Designing a nanobody against O-succinylbenzoic acid-CoA ligase

The target is O-succinylbenzoic acid-CoA ligase from Staphylococcus, possibly a single domain of it: MVGENIYPYQIESIAKQYTTIEDALCIGIKDDVWGEVPCLYYVAQEEIQELDLKDYLEQHLAKYKVPKVYRRVQALPYTSTGKLQRNQFKS

The starting nanobody, numbered sequentially rather than by an antibody scheme: QVQLQESGGGLVQAGGSLRLSCAASGSLDGIIAMGWYRQAPGKQRELVAAINYDGITAYANSVKGRFTISRDNAANTVYLQMNSLKPEDTAVYYCNVKRVVSIGRTEDYWGQGTQVTVSS

Predicted starting complex, target first:
Amino acid sequence: MVGENIYPYQIESIAKQYTTIEDALCIGIKDDVWGEVPCLYYVAQEEIQELDLKDYLEQHLAKYKVPKVYRRVQALPYTSTGKLQRNQFKS
Amino acid sequence: QVQLQESGGGLVQAGGSLRLSCAASGSLDGIIAMGWYRQAPGKQRELVAAINYDGITAYANSVKGRFTISRDNAANTVYLQMNSLKPEDTAVYYCNVKRVVSIGRTEDYWGQGTQVTVSS
């Protein structure tokens, strides 16, 4: 998994400690030009400025672990039994 | 939605220079990259230059050393400096933004296009 966030659960756990973040998912998106793009998806009532969230994560993670792209979403993809569906995003 | 406003195209003699600019507005979270594609008559749209969230650039081989892409992150504006222009650079140039729109899914947004014509 070279070029991806190696520690997605650690990143997600730290992101959820940010005051306004309710939930978070860290996964990569494959792109023909840019390879695997590390993304943090987060659930919050309002959009968080990317610089603010990135600065917060840099205080708690080594820089190479910090996600590069941030996207607020309304909900994360859970099964009916409450399991987060990470594998549906494989290319 | 992302709206793109392009400027800077025109007619120029071979060997000349032009500078394109493109300002992005609207929903700007999740941008992976900004850049330009071009399409000449009878040809497919092709990547010219792009710059990503880390400032890493990509160029078509045909423009390397002649074109330079840059980005003003505060203004969400991307520029293409086009030097040593050749007739084969004649095309409509489209600003492009690639953005994450939902989990695992990206979309491309396009400007209206600006004509670049390079005469002999």

Every structure and binding effect here is computed, not measured.

Q: Design 1 carries p.Asn52Phe + p.Tyr53Lys in the binder's CDR2 loop. Asn52 rests on target Trp34, and Tyr53 on target Val37, Lys68 and Val69. Could you assess whether this makes a better or a worse binder?

A: A far worse binder is predicted, with no reliable placement on the target. Lys53 may be repelled by target Lys68, or Phe52 may crowd target Trp34, but their effects cannot be separated. The starting nanobody remains the baseline.

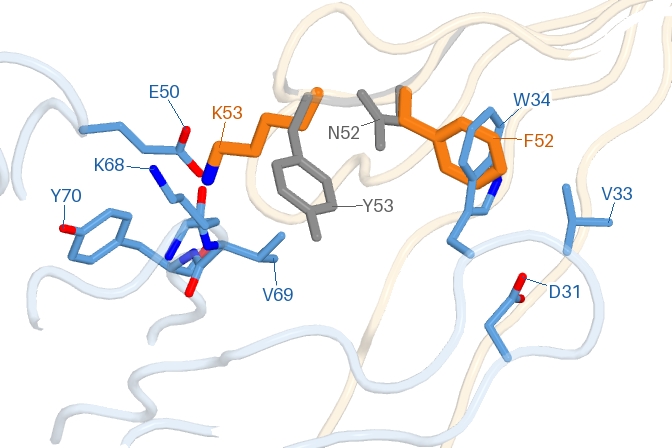
Mutations p.Asn52Phe + p.Tyr53Lys overlaid on the baseline pose near target Trp34 and Lys68, with old side chains gray, new ones orange and target residues blue. Only one of the repeated predictions is pictured each time, with dashes for its possible hydrogen bonds; the discussion ignores those that don't recur across predictions.

Q: Design 2 carries p.Gly104Pro in CDR3, where the glycine backbone hydrogen-bonds to target Tyr41. How would this change the interaction?

A: It is expected to weaken it. Pro104 meets target Ile29 and Phe89 but gives up that hydrogen bond. The binder shifts, and its Gly30 loses a backbone bond to target Tyr70. In this setting, fitting the ring seems to cost contacts elsewhere.

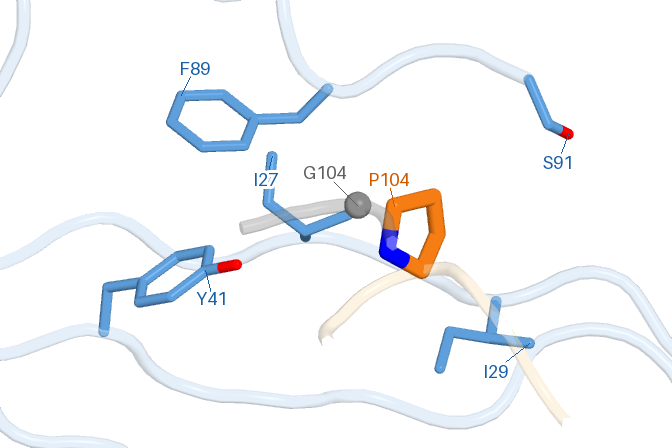
Mutation p.Gly104Pro with target Ile29, Tyr41 and Phe89.

Q: Design 3 carries p.Val100Leu + p.Gly104Pro. Val100, also in CDR3, lies against target Ile29, Tyr41 and Arg71, while Gly104 bonds to target Tyr41. Is the target held more firmly than by the baseline?

A: Yes, more firmly in the prediction, and this becomes the baseline. Leu100 keeps valine's contacts, including a backbone bond to target Arg71, and also reaches target Cys39 and Val69. Pro104 rests on target Phe89. Only Leu100 distinguishes this from design 2, so it earns the credit when proline is present, probably by filling a hydrophobic patch more fully.

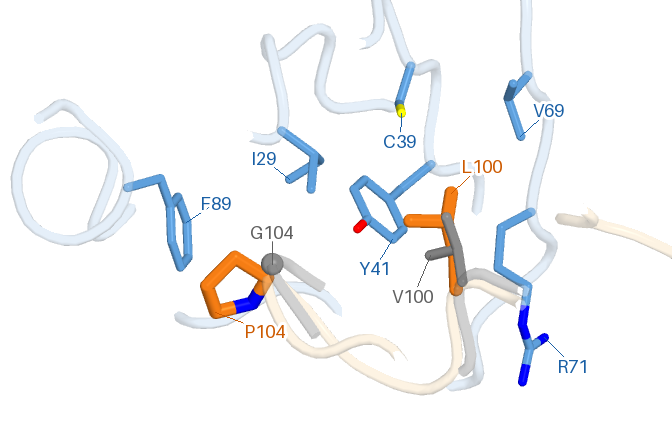
Mutations p.Val100Leu + p.Gly104Pro with target Cys39, Tyr41, Val69 and Phe89.

Q: Design 4 carries p.Asp54Trp + p.Ser102Gly + p.Pro104Gly. Asp54 in CDR2 forms a salt bridge with target Lys68, Ser102 grazes target Tyr41, and Pro104 touches target Phe89. Does the nanobody bind better?

A: No, it is predicted to bind far worse. Trp54 still touches target Lys68 but cannot pair with its charge. Both glycines form backbone bonds to target Tyr41. The missing salt bridge and a floppier CDR3 may each contribute.

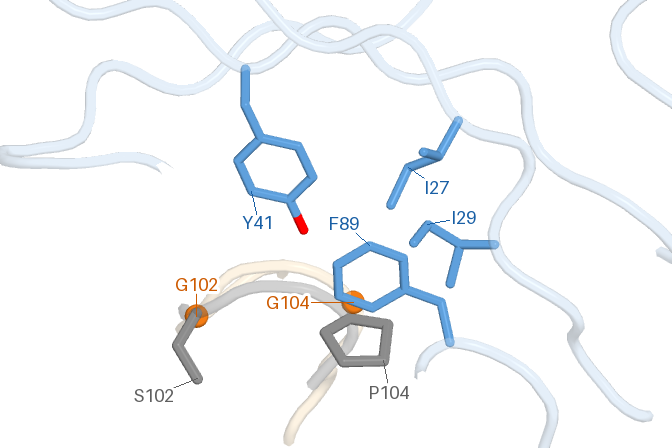
Mutations p.Ser102Gly + p.Pro104Gly with target Tyr41 and Phe89.

Q: Design 5 carries p.Ile31Ser in CDR1, where the isoleucine only brushes target Val69. Would you judge this a better or a worse binder?

A: Neither; predicted binding stays comparable, and the baseline stands. Ser31 makes the same glancing contact, while binder Ile32 moves from target Val37 to Trp34. So peripheral a side chain probably contributes little.

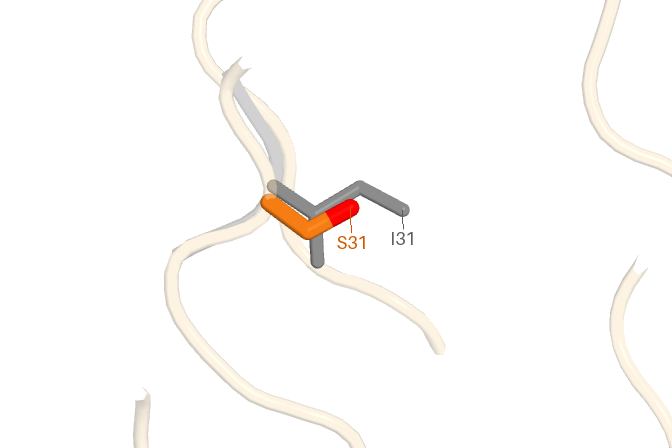
Mutation p.Ile31Ser, with no target residue near enough to draw.

Q: Design 6 carries p.Tyr53Arg + p.Asp54Asn. Tyr53 covers target Val37, Pro38, Lys68 and Val69, and Asp54 pairs with that lysine. What would this do to the interaction?

A: It is predicted to weaken it greatly, leaving no dependable bound structure. Removing a negative charge and adding a positive one beside target Lys68 is a plausible cause, as is losing the aromatic ring.

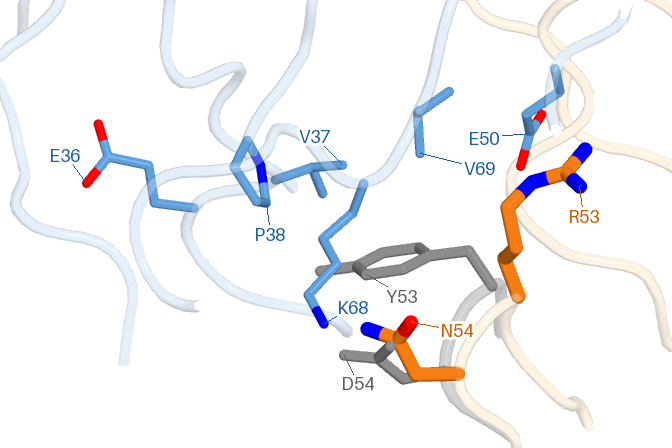
Mutations p.Tyr53Arg + p.Asp54Asn overlaid on the baseline pose near target Val37 and Lys68.

Q: Design 7 carries p.Asp29Tyr + p.Tyr53Thr + p.Lys98Ser. Asp29 in CDR1 sits against target Glu47, forms a salt bridge with target Arg71 and bonds to the backbone of target Arg72. Tyr53 covers the patch around target Val37, and Lys98 in CDR3 pairs with target Asp31. Do you think the target is bound more firmly?

A: No, far less firmly by prediction, and the binder's position is uncertain. Two salt bridges and an aromatic ring are removed together, so no single mutation can be blamed.

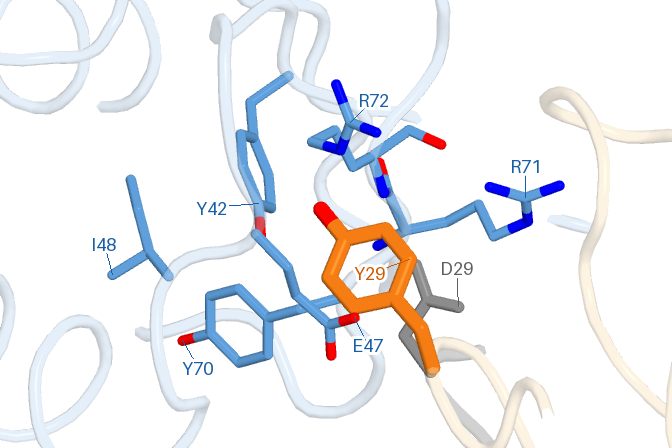
Mutation p.Asp29Tyr overlaid on the baseline pose near target Glu47, Arg71 and Arg72.

Q: Design 8 carries p.Asp29Thr + p.Tyr53Asn, replacing the partner of target Arg71 and the ring over target Val37 and Val69. Does binding improve?

A: No, computed binding is worse. Thr29 retains only the contact with target Glu47, and Asn53 hardly reaches target Glu50, Lys68 and Val69. Binder Asp54 gains a salt bridge with target Lys54, apparently too little to offset the lost packing and charge pairing.

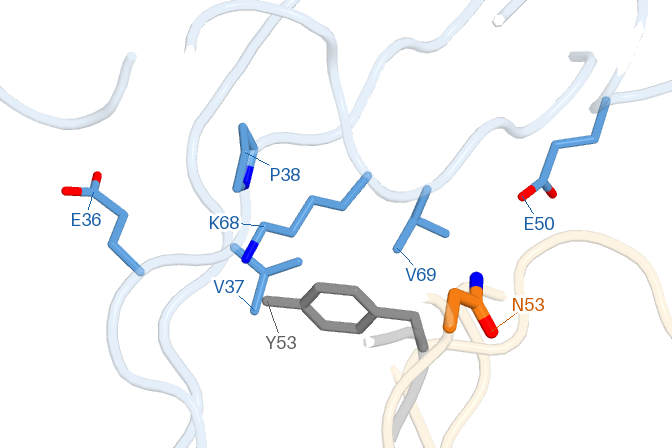
Mutation p.Tyr53Asn with target Val37, Glu50, Lys68 and Val69.

Q: Design 9 carries p.Tyr53Asp + p.Leu100Phe. Tyr53 lies on target Val37, Pro38, Lys68 and Val69, and Leu100 nestles among target Ile29, Cys39, Tyr41, Val69 and Arg71. Is the result a better or a worse binder?

A: A much worse binder is predicted, with no trustworthy pose. Aspartate probably cannot replace the ring's packing, and phenylalanine may be too bulky for leucine's site.

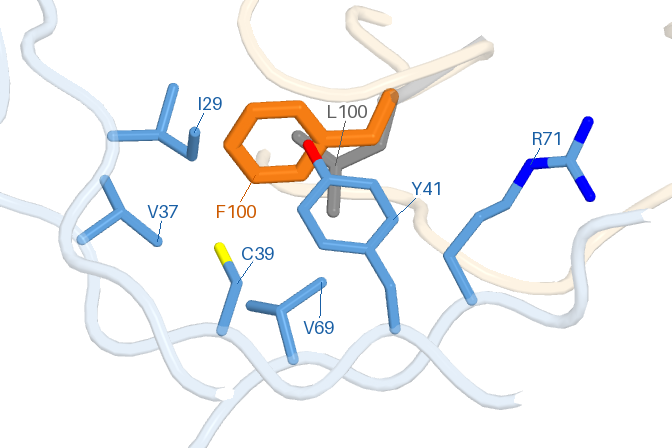
Mutation p.Leu100Phe overlaid on the baseline pose near target Cys39, Tyr41 and Val69.

Q: Design 10 carries p.Asp54Arg, at the salt bridge with target Lys68. How would the interaction respond?

A: It is expected to weaken sharply, and no convincing complex emerges. This lone mutation shows that position 54 matters, most likely because reversing the charge turns attraction to the lysine into repulsion.

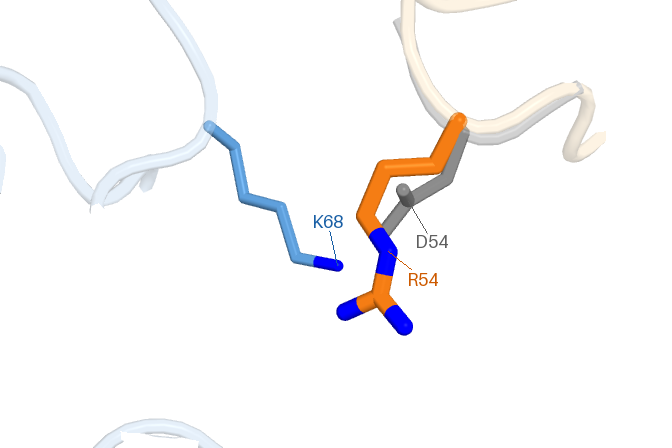
Mutation p.Asp54Arg overlaid on the baseline pose beside target Lys68.

Q: Design 11 carries p.Ala33Pro + p.Tyr53Leu. Ala33 in CDR1 touches target Trp34, and Tyr53 spans target Val37, Pro38, Lys68 and Val69. Is the grip firmer than the baseline's?

A: No, the modelled grip is far looser. Pro33 still meets target Trp34, but Leu53 only skims target Glu50 and Lys68, and binder Ile32 leaves target Val37. Hydrophobicity alone may not replace the ring at 53, though proline could also distort CDR1.

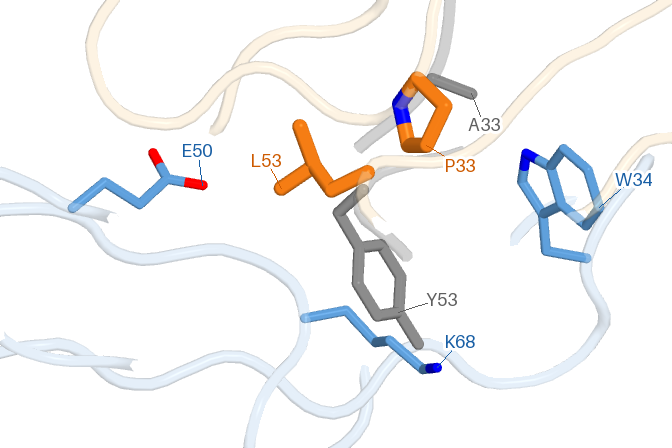
Mutations p.Ala33Pro + p.Tyr53Leu near target Trp34, Glu50 and Lys68, with the baseline binder overlaid on the new pose.

Q: Design 12 carries p.Ser102Glu in CDR3, where serine makes only faint contact with target Tyr41. Does the nanobody bind better with it?

A: Yes, predicted binding is better, and this becomes the baseline. Glu102 lies against target Val73. Binder Val101 switches its backbone bond from target Arg71 to Tyr41, and binder Arg99 settles against target Arg71, although binder Ile103 loses some packing. The longer side chain may help reseat the loop. Its charge could also suit target Arg71, but no salt bridge appears between them.

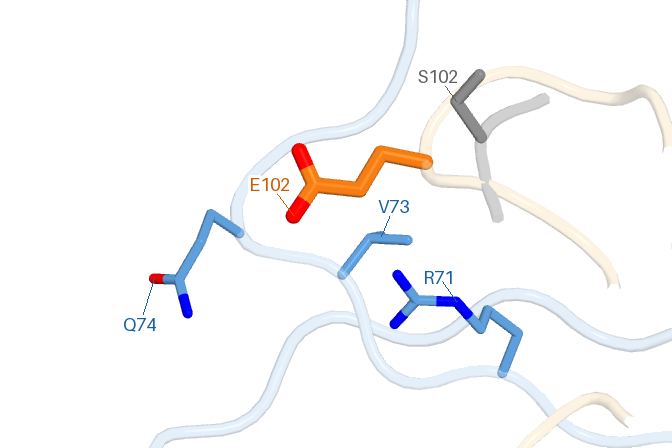
Mutation p.Ser102Glu with target Arg71, Val73 and Gln74.

Q: Design 13 carries p.Gly30Ala + p.Ile31Phe + p.Leu100Arg. Gly30 bonds backbone to backbone with target Tyr70, Ile31 grazes target Val69, and Leu100 contacts target Cys39, Tyr41, Val69 and Arg71. Would you expect a better or a worse binder?

A: A far worse binder in the prediction, without a credible docked position. Arg100 would bring a charge into a hydrophobic patch beside target Arg71. That is a likely cause, though the CDR1 mutations may share the blame.

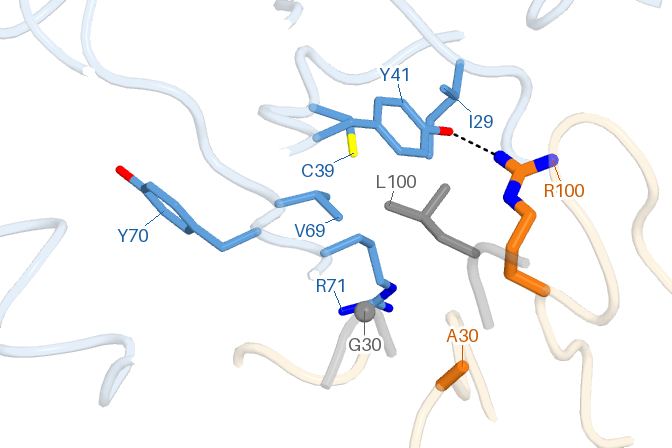
Mutations p.Gly30Ala + p.Leu100Arg with target Cys39, Tyr41, Tyr70 and Arg71.

Q: Design 14 carries p.Thr106Val in CDR3, where threonine now just brushes target Ile29. How would this affect the interaction?

A: It is predicted to weaken it, so the baseline stays. Val106 lightly touches target Ile29 and Asp31, while binder Pro104 loses its contact with target Ile27 and its backbone bond to target Phe89. The cost seems indirect and may depend on the surrounding loop.

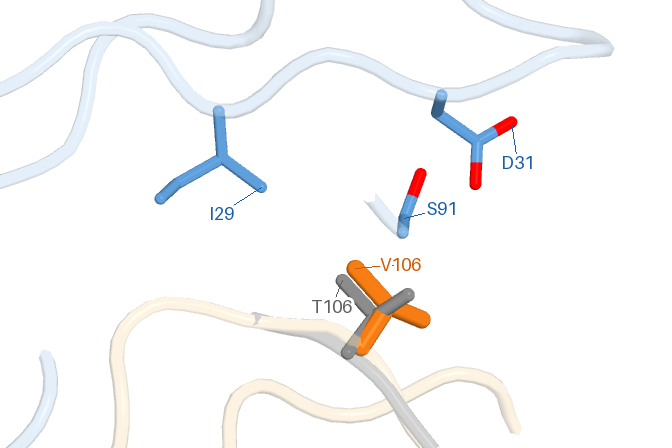
Mutation p.Thr106Val with target Ile29, Asp31 and Ser91.

Q: Design 15 carries p.Val101Phe + p.Arg105Ser + p.Thr106Val, all in CDR3. The Val101 backbone bonds to target Tyr41, Arg105 leans on target Phe89, and Thr106 skims target Ile29. Does this leave the target bound more firmly?

A: Yes, more firmly as modelled, and all three mutations join the baseline. Phe101 and Ser105 keep their predecessors' contacts, Val106 grazes target Ile29 and Ser91, and binder Glu102 leaves target Val73. These contacts do not explain the gain. Since Val106 alone is unfavorable, Phe101, Ser105 or both presumably help, perhaps through loop shape.

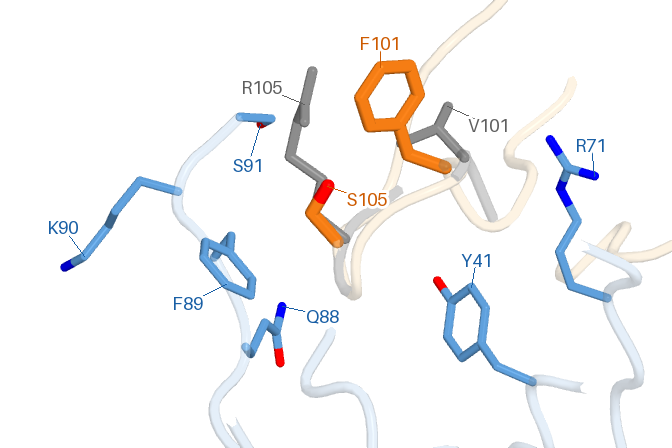
Mutations p.Val101Phe + p.Arg105Ser with target Tyr41, Arg71 and Phe89.

Q: Design 16 carries p.Leu100Ile + p.Pro104Gly. Leu100 fills the patch around target Cys39. Pro104 now touches target Ile27, Tyr41, Pro77 and Phe89, with a backbone bond to the last. Is binding better?

A: No, it is computed to be far worse. Ile100 touches the same target residues as leucine, whereas Gly104 trades proline's contacts for a backbone bond to target Tyr41. Binder Phe101 and Ile103 lose their own bonds to that tyrosine. Losing proline's packing and stiffness may matter, but so may isoleucine's different branching.

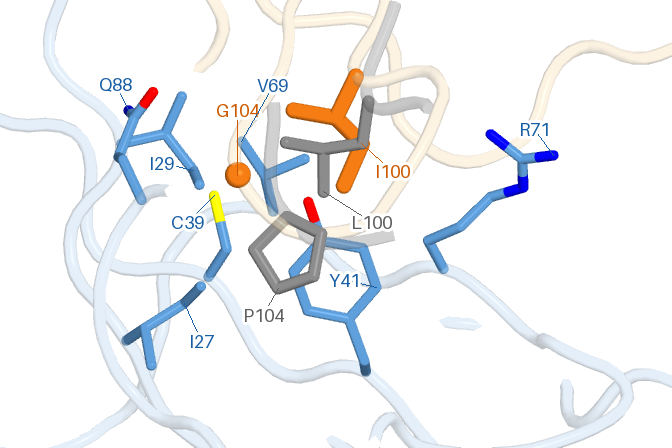
Mutations p.Leu100Ile + p.Pro104Gly with target Ile27, Cys39, Tyr41 and Val69.

Q: Design 17 carries p.Phe101Leu + p.Pro104Leu. The Phe101 backbone bonds to target Tyr41, and Pro104 sits among target Ile27, Tyr41, Pro77 and Phe89. Could you say whether this makes a better or a worse binder?

A: A far worse binder is predicted, with no well-defined pose, so neither mutation is kept. Leu104 may fail to hold the turn that proline sets, although the effect of Leu101 cannot be separated out.

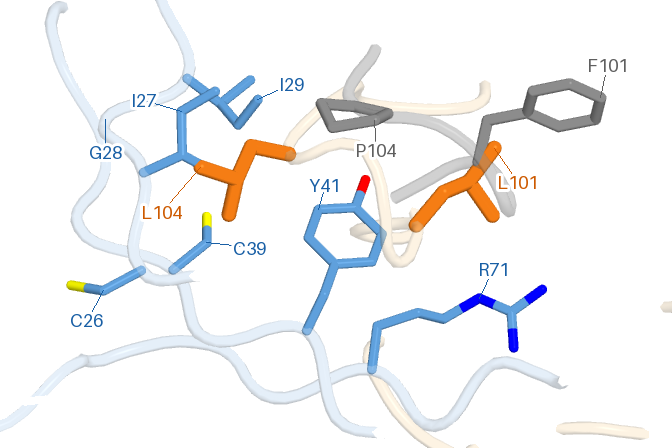
Mutations p.Phe101Leu + p.Pro104Leu overlaid on the baseline pose near target Ile27, Ile29 and Tyr41.

The best overall is design 15, predicted to bind far better than the starting nanobody, with a confidently modelled interface. It carries p.Val100Leu + p.Val101Phe + p.Ser102Glu + p.Gly104Pro + p.Arg105Ser + p.Thr106Val.

Its sequence is: QVQLQESGGGLVQAGGSLRLSCAASGSLDGIIAMGWYRQAPGKQRELVAAINYDGITAYANSVKGRFTISRDNAANTVYLQMNSLKPEDTAVYYCNVKRLFEIPSVEDYWGQGTQVTVSS

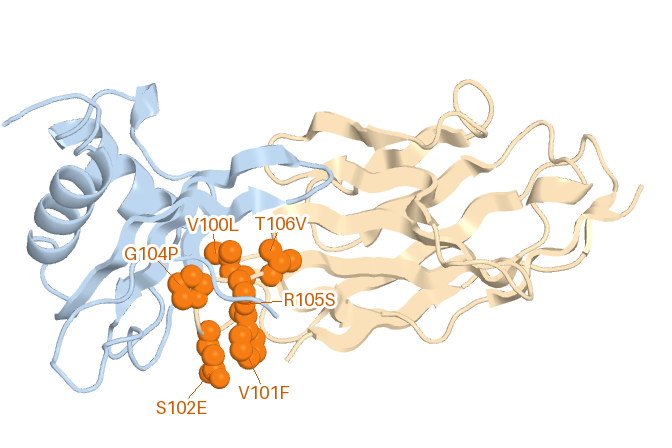
The whole final complex, with the target pale blue, the binder pale orange and side chains that differ from the start as orange spheres.

For this target, the predictions favor a CDR3 with leucine at 100, filling the patch of target Ile29, Cys39, Tyr41 and Val69. Alongside that leucine, they favor proline at 104 against target Phe89 and glutamate at 102. Phe101, Ser105 and Val106 are supported only as a group.

Elsewhere they favor keeping binder Tyr53 over target Val37, Lys68 and Val69, and the compact side chains around target Trp34. Binder Asp54, Asp29 and Lys98 supply opposite charges for target Lys68, Arg71 and Asp31, respectively, though only Asp54 is tested alone. Binder position 31 tolerates serine. The predictions argue against a positive charge at 54 and, on the evidence of combined mutations, against losing the ring at 53, placing a bulkier or charged residue at 100, or replacing Pro104 once Leu100 is present.